# Shaping a helical minibinder against a DUF2314 protein

The starting design is a 74-residue minibinder that lays two helices across strands of its target, a DUF2314 domain-containing protein from Bacteroidota. All structures and outcomes here are computed predictions, and no binding has been measured.

Target sequence: MKYILSILSFILTLSCNTKKIERENEPDIYNVESSDIEMNEAIKKAQKTLDSFEIAIQNNSRVFKFFGLKKRFEENGNIEHIWIGNIINSNGKFYGIVDNLPEKITNVKLGDTVEINKNEISDWMYVKNSKLHGGYTIRLLVKRMSESERQDFEKNSDIKL

Starting design: MSRRERLERLRREYEERADIAARGIPDFVKEKKDSGELDDETRRALEALHEQNAAQSARVFAELDALIAEEPED

In silico complex, binder last:
């Protein structure tokens, strides 16, 4: 039980750190118009490998933790990608709780429950035995961190990338 | 700041976050029930998640309270 706080704090800390870096590198409107080729490739890889997330969440056991989906939201031409935690799968749809503070859109708030369709997903993650699975946009953002930012991220996390 | 004070701050911060997260599921279920957009299986799954989250929060509170009780008073 000692890691309950670390686990919850990691998701929130990871979301905050990646959100800060993501704002600096976020595509302008649509992925085909983005100049961030590396981010677009990370998103494509996440979408291509989503079945790994689906398999893992169906076989959920004590070694699997921190299931998350990154959902694309759109409001009046603004696009924002937000991490959703507490994922369940029911009747072919995902549901979860908004785990990051929206900054551009106003039609969703931190802590809201949302429905997630597969075509809205830009990344996925889960942790198994302290190792991150998926999180391709997270891995890119960590790669782009300064040394001090990376040290802070690693200091606040028990998760191996 | 003492270790006790840091744990007490974490206890309050966790409670605030847990309270925010706890309201989303009931509000969503009520909204979708009124509109007829939520089947019974999905509603039950969301309600089970809500109960699981409440139980997890209670365990975290108990653990934090125990850790705080182990620290010397100022």
């Amino acid at each position: 039980m000692k890691y309950i706080l670390s686990i919850l704090s990691f998701i929130l800390t990871l979301s905050c750190n990646t959100k800060k870096i993501e704002r600096e590198n976020e595509p302008d409107i649509y992925n085909v118009e983005s100049s961030d080729i590396e981010m677009n490739e990370a998103i494509k890889k996440a979408q291509k490998t989503l079945d790994s997330f689906e398999i893992a969440i169906q076989n959920n056991s004590r070694v699997f933790k921190f299931f998350g989906l990154k959902k694309r939201f759109e409001e009046n031409g603004n696009i924002e990608h937000i991490w959703i935690g507490n994922i369940i799968n029911s009747n072919g749809k995902f549901y979860g709780i908004v785990d990051n503070l929206p900054e551009k859109i106003t039609n969703v708030k931190l802590g809201d429950t949302v429905e997630i369709n597969k075509n809205e997903i830009s990344d996925w993650m889960y942790v198994k035995n302290s190792k991150l699975h998926g999180g391709y946009t997270i891995r890119l953002l960590v790669k782009r961190m300064s040394e001090s930012e990376r040290q802070d991220f690693e200091k606040n996390s028990d998760i191996k990338l | 700041m003492s270790r006790r004070e840091r744990l007490e701050r974490l206890r309050r911060e966790y409670e605030e976050r847990a309270d925010i997260a706890a309201r989303g599921i009931p509000d969503f279920v009520k909204e979708k029930k009124d509109s007829g957009e939520l089947d019974d299986e999905t509603r039950r799954a969301l309600e089970a998640l809500h109960e699981q989250n409440a139980a997890q929060s209670a365990r975290v509170f108990a653990e934090l309270d125990a850790l705080i009780a182990e620290e010397p008073e100022d």

On the binder's first helix, Ile25 and Phe28 cover target Ile97, Tyr95 and Thr113, while Gly24 and Ile25 make backbone hydrogen bonds to target Thr113. Tyr14 and Arg17 meet leucines near the target's N-terminus. On the second helix, Thr42, Leu46 and Leu49 lie along target Ser90, Tyr95, Ile88 and Asn86.

Each design is made from the template, meaning the best design so far. Residues belong to the binder unless marked as the target's.

## The first helix and the target's strands

What happens with I20L/G24I/Q56L, where Ile20 grazes target Leu110 and Gly111, Gly24 bonds to target Thr113, and Gln56 has no lasting partner?

Predicted binding is greatly reduced. Leu20 settles against target Leu110 and Gly111, and Ile24 against target Asp112 and Thr113, but the binder shifts and both backbone bonds disappear. A branched side chain in place of glycine may hold the helix too far from the strand.

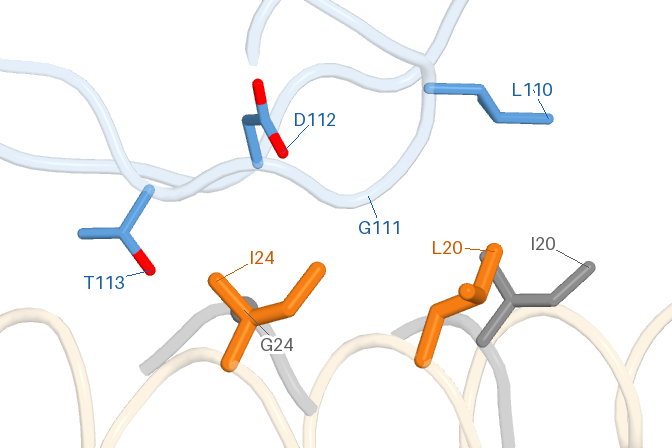
G24I and I20L beside target Leu110, Gly111, Asp112 and Thr113, with old side chains gray, new ones orange and target residues blue. Only one of the repeated predictions is pictured each time, with dashes for its possible hydrogen bonds; a bond that most other predictions lack is treated as absent in the text.

How does F28T/D39L/L64V fare, given that Phe28 covers target Tyr95 and Thr113, loop residue Asp39 hydrogen-bonds to target Asn91, and Leu64 makes no regular contact?

It underperforms in silico. Thr28 reaches only target Thr113, Leu39 cannot make the side-chain hydrogen bond, and the binder moves off its backbone bonds. Threonine is probably too small to replace the ring, though the loop change may contribute.

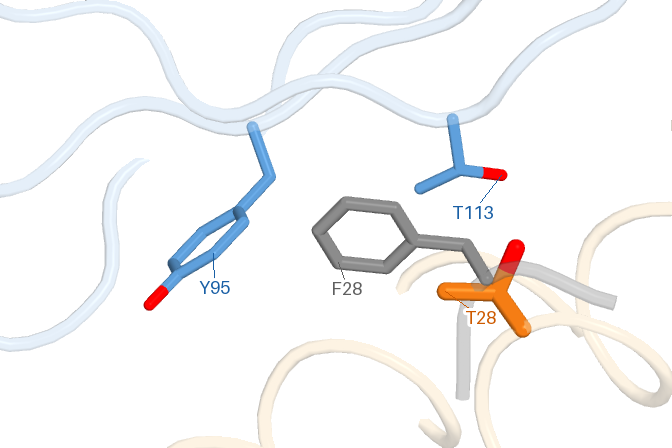
F28T with target Tyr95 and Thr113.

What about A21F/F28Y/E63A? Ala21 lightly touches target Ile97 and Gly111, Phe28 rests on target Tyr95 and Thr113, and Glu63 brushes target Ile4.

Predicted binding is improved, and this design becomes the template. Phe21 spreads over target Ile97, Asp99 and Leu110, Tyr28 keeps the old ring's partners, and Ala63 grazes target Met1. The wider packing is a plausible reason, but no change is tested alone.

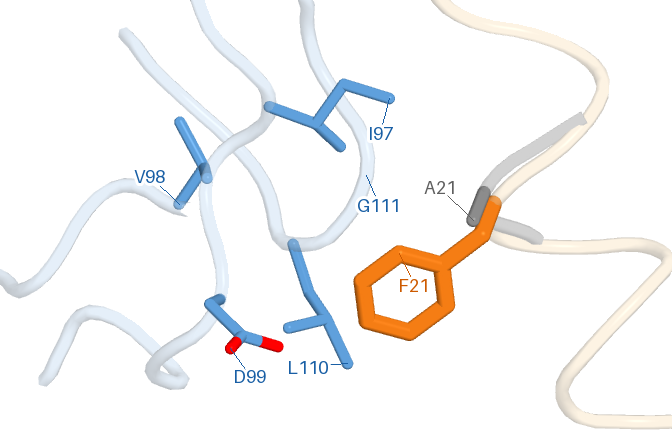
A21F among target Ile97, Asp99, Leu110 and Gly111.

## The central patch and the target's N-terminus

What follows from R17Y/L46N/L49A, which replaces side chains resting on target Leu12, Ile88 and Asn86, respectively?

The design is predicted to weaken binding sharply. The binder cannot be placed reliably, so its new contacts are unknown. Losing both leucines probably strips the second helix of much of its nonpolar contact surface.

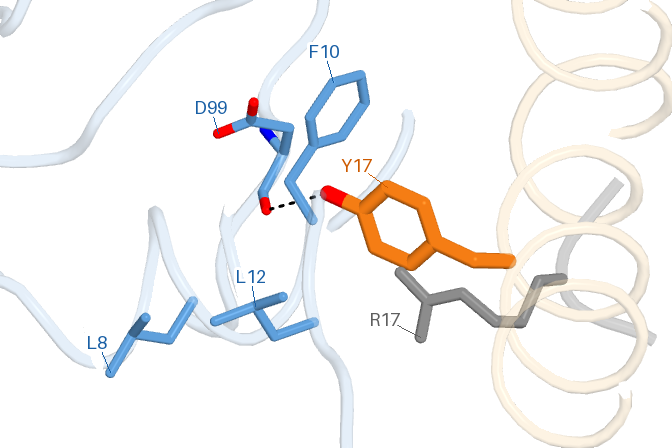
R17Y with target Leu8, Phe10, Leu12 and Asp99.

Does E5Q/A63E matter, when Glu5 has no stable contact and Ala63 only skims target Met1?

Predicted binding is essentially unchanged, and the template stays. Gln5 remains free, while the restored Glu63 leans on target Ile4. Both positions seem peripheral, which suggests that E63A contributes little to the earlier gain.

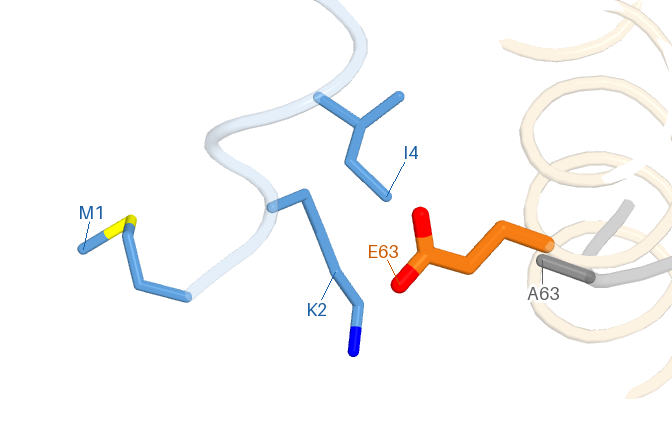
A63E near target Met1, Lys2 and Ile4.

What does F21R/I25L/T42F do? Phe21 covers target Ile97, Asp99 and Leu110, Ile25 engages target Ile97 and Thr113, and Thr42 bonds to target Ser90 beside target Tyr95.

It underperforms badly in silico. Arg21 forms a salt bridge with target Asp99 and hydrogen bonds nearby, but the binder shifts: Leu25 leaves target Ile97, Phe42 lacks threonine's hydrogen bond, and the backbone bonds to target Thr113 vanish. The new polar contacts apparently cannot make up for the disturbed fit.

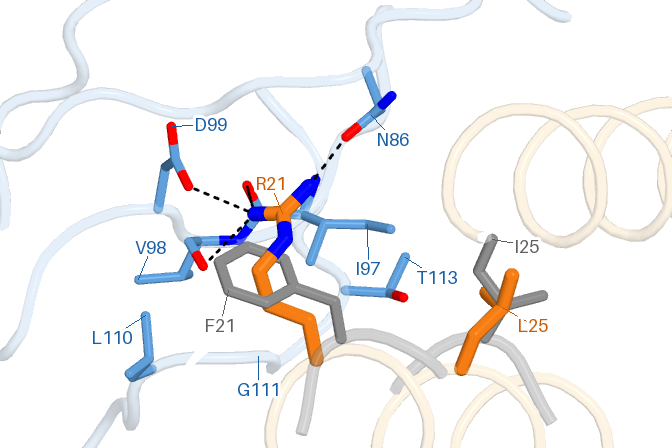
F21R and I25L with target Asn86, Ile97, Asp99 and Thr113.

And N53H/Q56N, where Asn53 grazes target Asn86 and Ile97, and Gln56 now lies against target Ile4?

Predicted binding is reduced. Neither new side chain holds a contact. Asparagine may be too short to reach from position 56, and His53 seems to find no place on the target in this template.

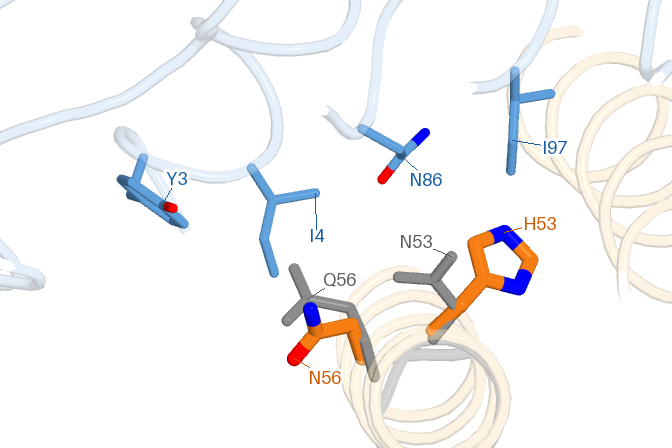
Q56N and N53H with target Tyr3, Ile4, Asn86 and Ile97.

## The nonpolar face of both helices

How does F21L/L46I compare, replacing the ring over target Ile97, Asp99 and Leu110 and the leucine on target Ile88?

It is predicted to weaken binding greatly. Leu21 retains only target Ile97, Ile46 loses contact, and the shifted binder gives up its backbone bonds to target Thr113. Both replacements are hydrophobic, so shape is the likelier issue: isoleucine, for instance, branches closer to the backbone than leucine.

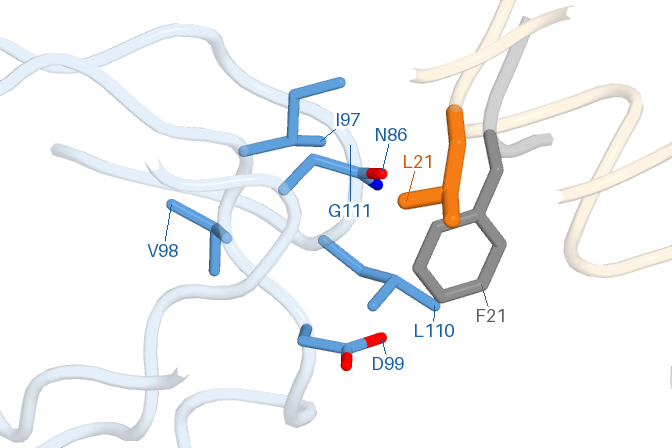
F21L beside target Ile97, Asp99 and Leu110.

What comes of Y14V/A45V/L49Q, with Tyr14 on target Leu8, Ala45 just reaching target Ile88, and Leu49 on target Asn86?

The design underperforms in silico. Val14 keeps its partner, Val45 and Gln49 press against target Ile88, and Gln49 hydrogen-bonds to target Asn86. These contacts do not explain the decline.

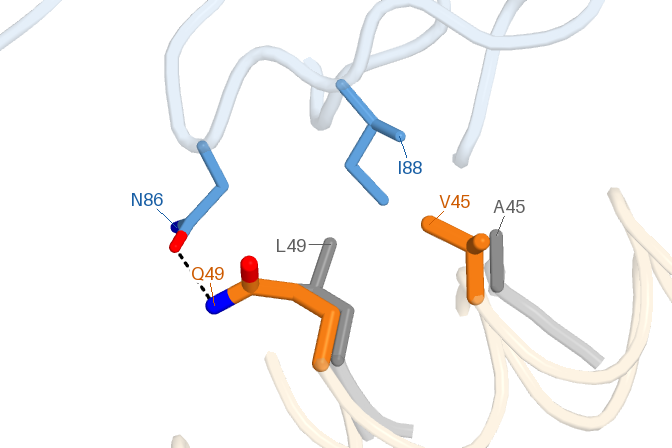
L49Q and A45V with target Asn86 and Ile88.

What is the effect of Y28L/E41D, given that Tyr28 lies on target Tyr95 and Thr113 and Glu41 brushes target Ser90 and Asn91?

Predicted binding is sharply reduced, and no dependable placement of the binder emerges. Because Glu41 contributes so little contact, loss of the aromatic ring is the likelier cause.

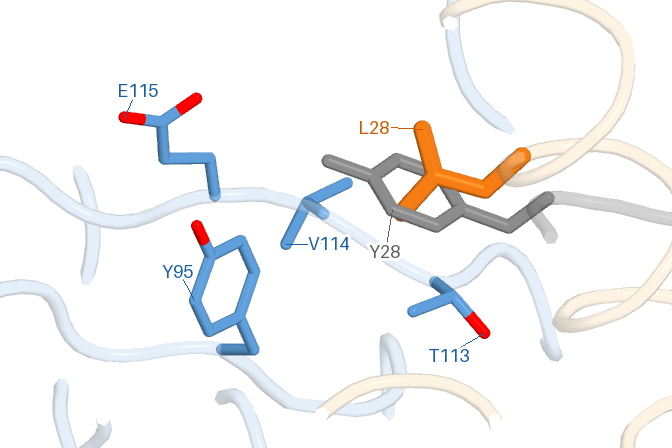
Y28L with target Tyr95, Thr113, Val114 and Glu115.

Where does F21I/N53A/Q56D lead? Phe21 spans target Ile97, Asp99 and Leu110, Asn53 skims target Asn86 and Ile97, and Gln56 meets target Ile4.

It underperforms by a wide margin in silico. Ile21 touches only target Ile97, Ala53 and Asp56 have no lasting partners, and the backbone bonds to target Thr113 are lost. Shrinking positions 21 and 53 together may leave target Ile97 poorly covered.

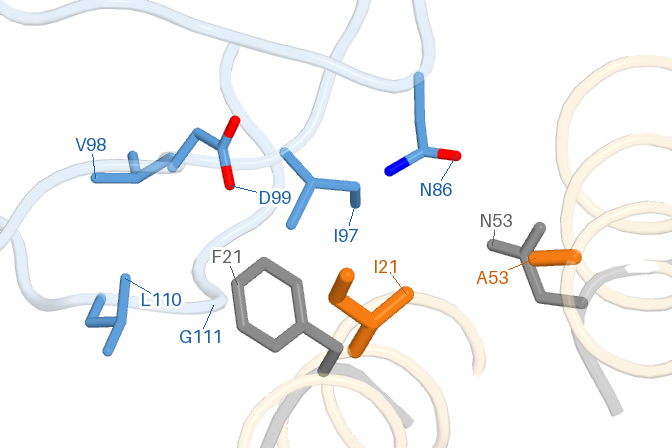
F21I and N53A around target Asn86, Ile97, Asp99 and Leu110.

What if L46F/L49V replaces the leucines on target Ile88 and Asn86?

Predicted binding is greatly reduced. Phe46 reaches target Ile88, Tyr95 and Thr113, and Val49 meets target Asn86 and Ile88, yet Ile25 loses its backbone bond. The larger ring may crowd the spot where the first helix meets the strand.

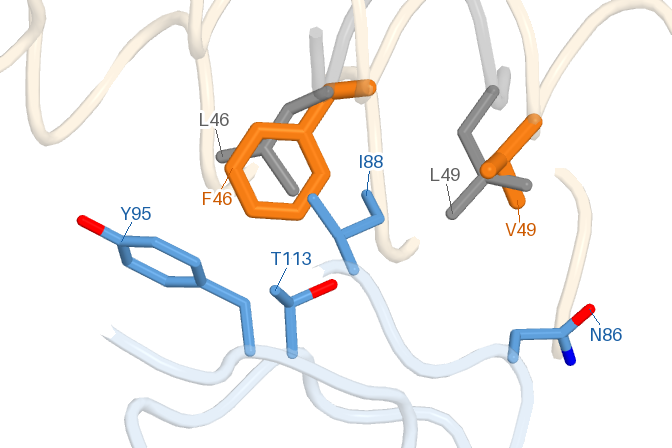
L46F and L49V with target Asn86, Ile88, Tyr95 and Thr113.

How does I25V/Y28L/N53E turn out? Ile25 engages target Ile97 and Thr113, Tyr28 covers target Tyr95 and Thr113, and Asn53 grazes target Asn86 and Ile97.

It is predicted to weaken binding severely. Leu28 keeps the ring's partners and Glu53 bonds to target Asn86, but the binder shifts, Val25 leaves target Ile97, and Phe21 loses target Asp99 and Leu110. The smaller side chains at 25 and 28 probably seat the first helix differently.

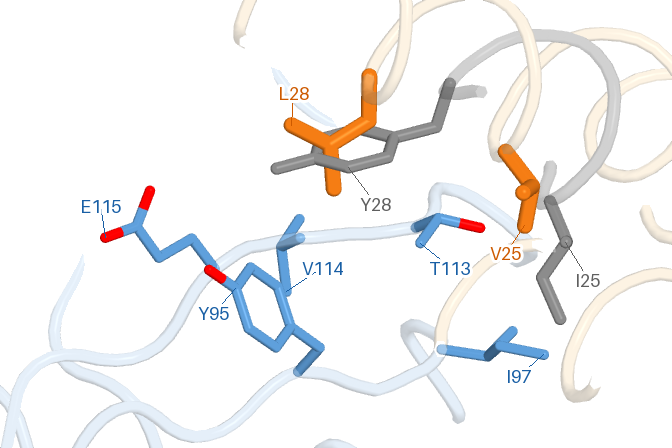
Y28L and I25V with target Tyr95, Ile97 and Thr113.

## Along the second helix

What results from Y14F/E41R/L46D, where Tyr14 rests on target Leu8, Glu41 skims target Ser90 and Asn91, and Leu46 sits on target Ile88?

The design underperforms heavily in silico. Phe14 loses contact, Arg41 and Asp46 only brush the target, and the first helix moves its backbone bonds from target Thr113 to target Asn86. A charge facing nonpolar target Ile88 is costly to bury and may drive the rearrangement.

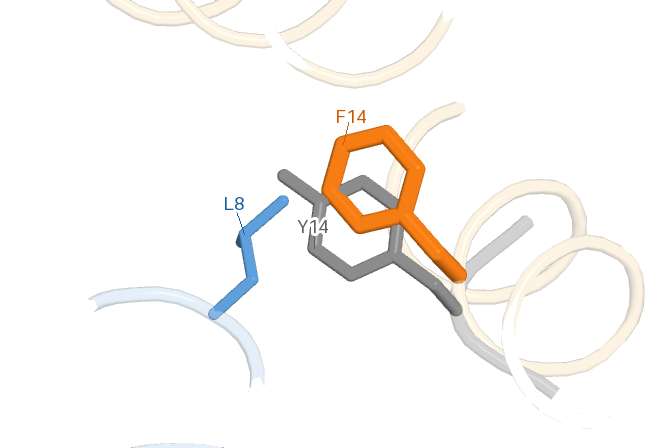
Y14F near target Leu8, with the old binder laid onto the new pose.

What about E41N/V60E, with Glu41 at the edge of target Ser90 and Asn91, and Val60 against target Ile4?

Predicted binding stays about level, so the template is kept. Asn41 grazes target Ser90 and Glu60 grazes target Ile7. The valine's contact with the target's N-terminus appears dispensable.

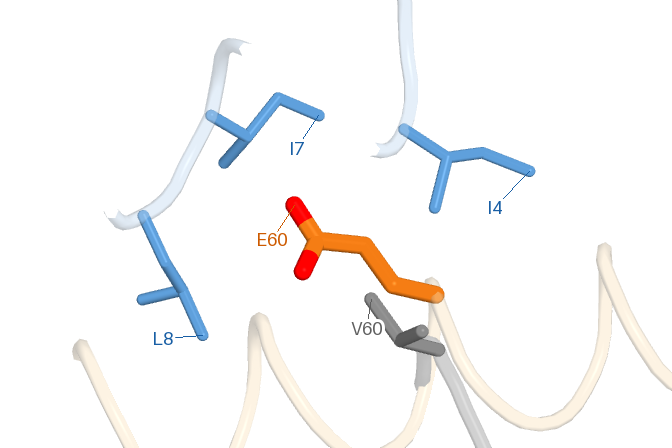
V60E near target Ile4, Ile7 and Leu8.

How does E41H/L46F fare, changing that same lightly engaged glutamate and the leucine on target Ile88?

Predicted binding is reduced. His41 remains marginal, while Phe46 again extends to target Tyr95 and Thr113. The second helix gains contacts, but Tyr28 loses target Tyr95 and both backbone bonds break, again suggesting that the ring competes with the first helix.

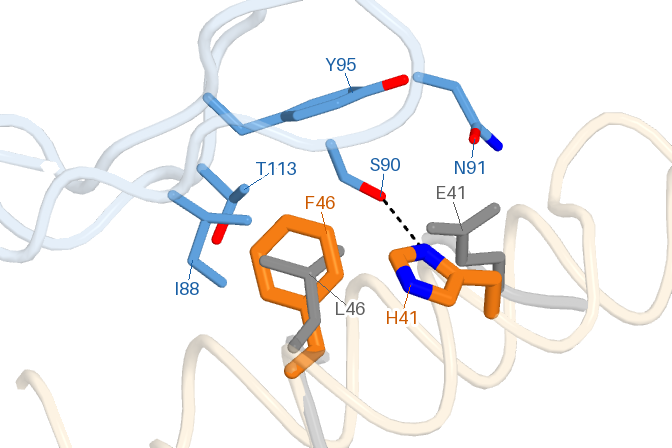
L46F and E41H with target Ile88, Ser90, Asn91, Tyr95 and Thr113.

What happens with F21A/N53H, where Phe21 covers target Ile97, Asp99 and Leu110, and Asn53 just reaches target Asn86 and Ile97?

It outperforms the template in silico and replaces it. Ala21 keeps target Ile97, and His53 settles onto target Asn86 and Ile97. The binder shifts, losing Gly24's backbone bond and Arg17's contact with target Leu12, while Glu41 bonds to target Asn91 and Ala45 meets target Tyr95. Since His53 finds no partner in the earlier design that retains Phe21, the small alanine may allow a seating in which the histidine can reach the target.

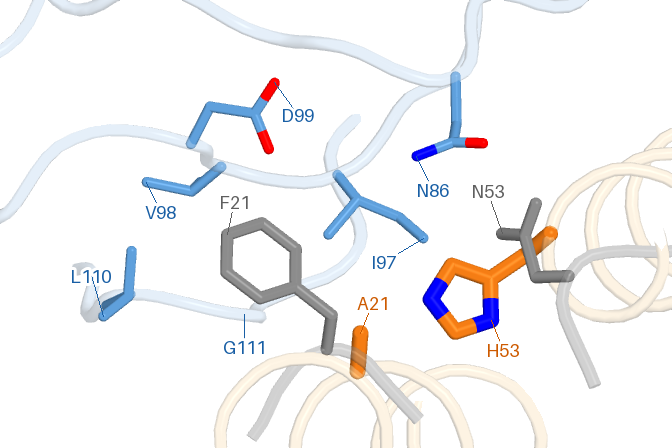
F21A and N53H with target Asn86, Ile97, Asp99 and Leu110.

## The interface as a whole

This last design is the best overall, and differs from the start by F28Y/N53H/E63A.

Final design: MSRRERLERLRREYEERADIAARGIPDYVKEKKDSGELDDETRRALEALHEQHAAQSARVFAALDALIAEEPED

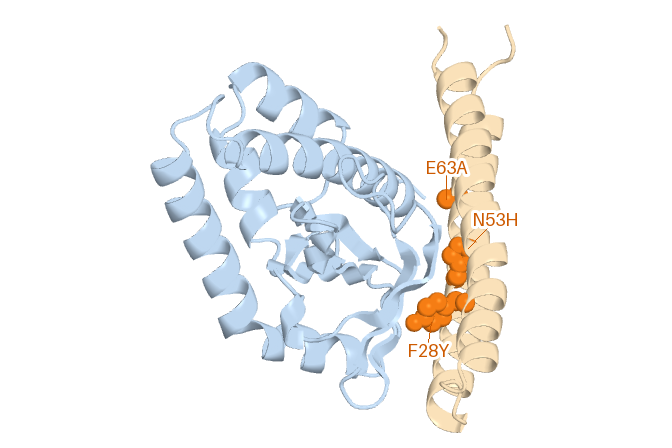
The final complex, with the target pale blue, the binder pale orange and side chains that differ from the start as orange spheres.

What does this target want from a binder? The predictions favor closely fitted cover for target Ile88, Tyr95 and Ile97. In the confidently modelled final interface, this comes largely from Ile25, an aromatic ring at 28, and leucines at 46 and 49. Positions 21 and 53 seem best chosen together, with alanine and histidine the most favored pair tried. Polar side chains line the rim: Glu41 bonds to target Ser90 and Asn91, Gln52 to the backbone of target Asn86 and Ile87, and Arg17 to the backbone of target Asp99. Gln56 and Arg59 rest on target Phe64.

Because the changes come in groups, lessons about single positions remain inferences. The predictions disfavor designs with bulk at 24, a reshaped side chain at 25, no ring at 28, or substitutes for the leucines at 46 and 49. They favor side chains that let both helices sit well together over those that merely add contacts.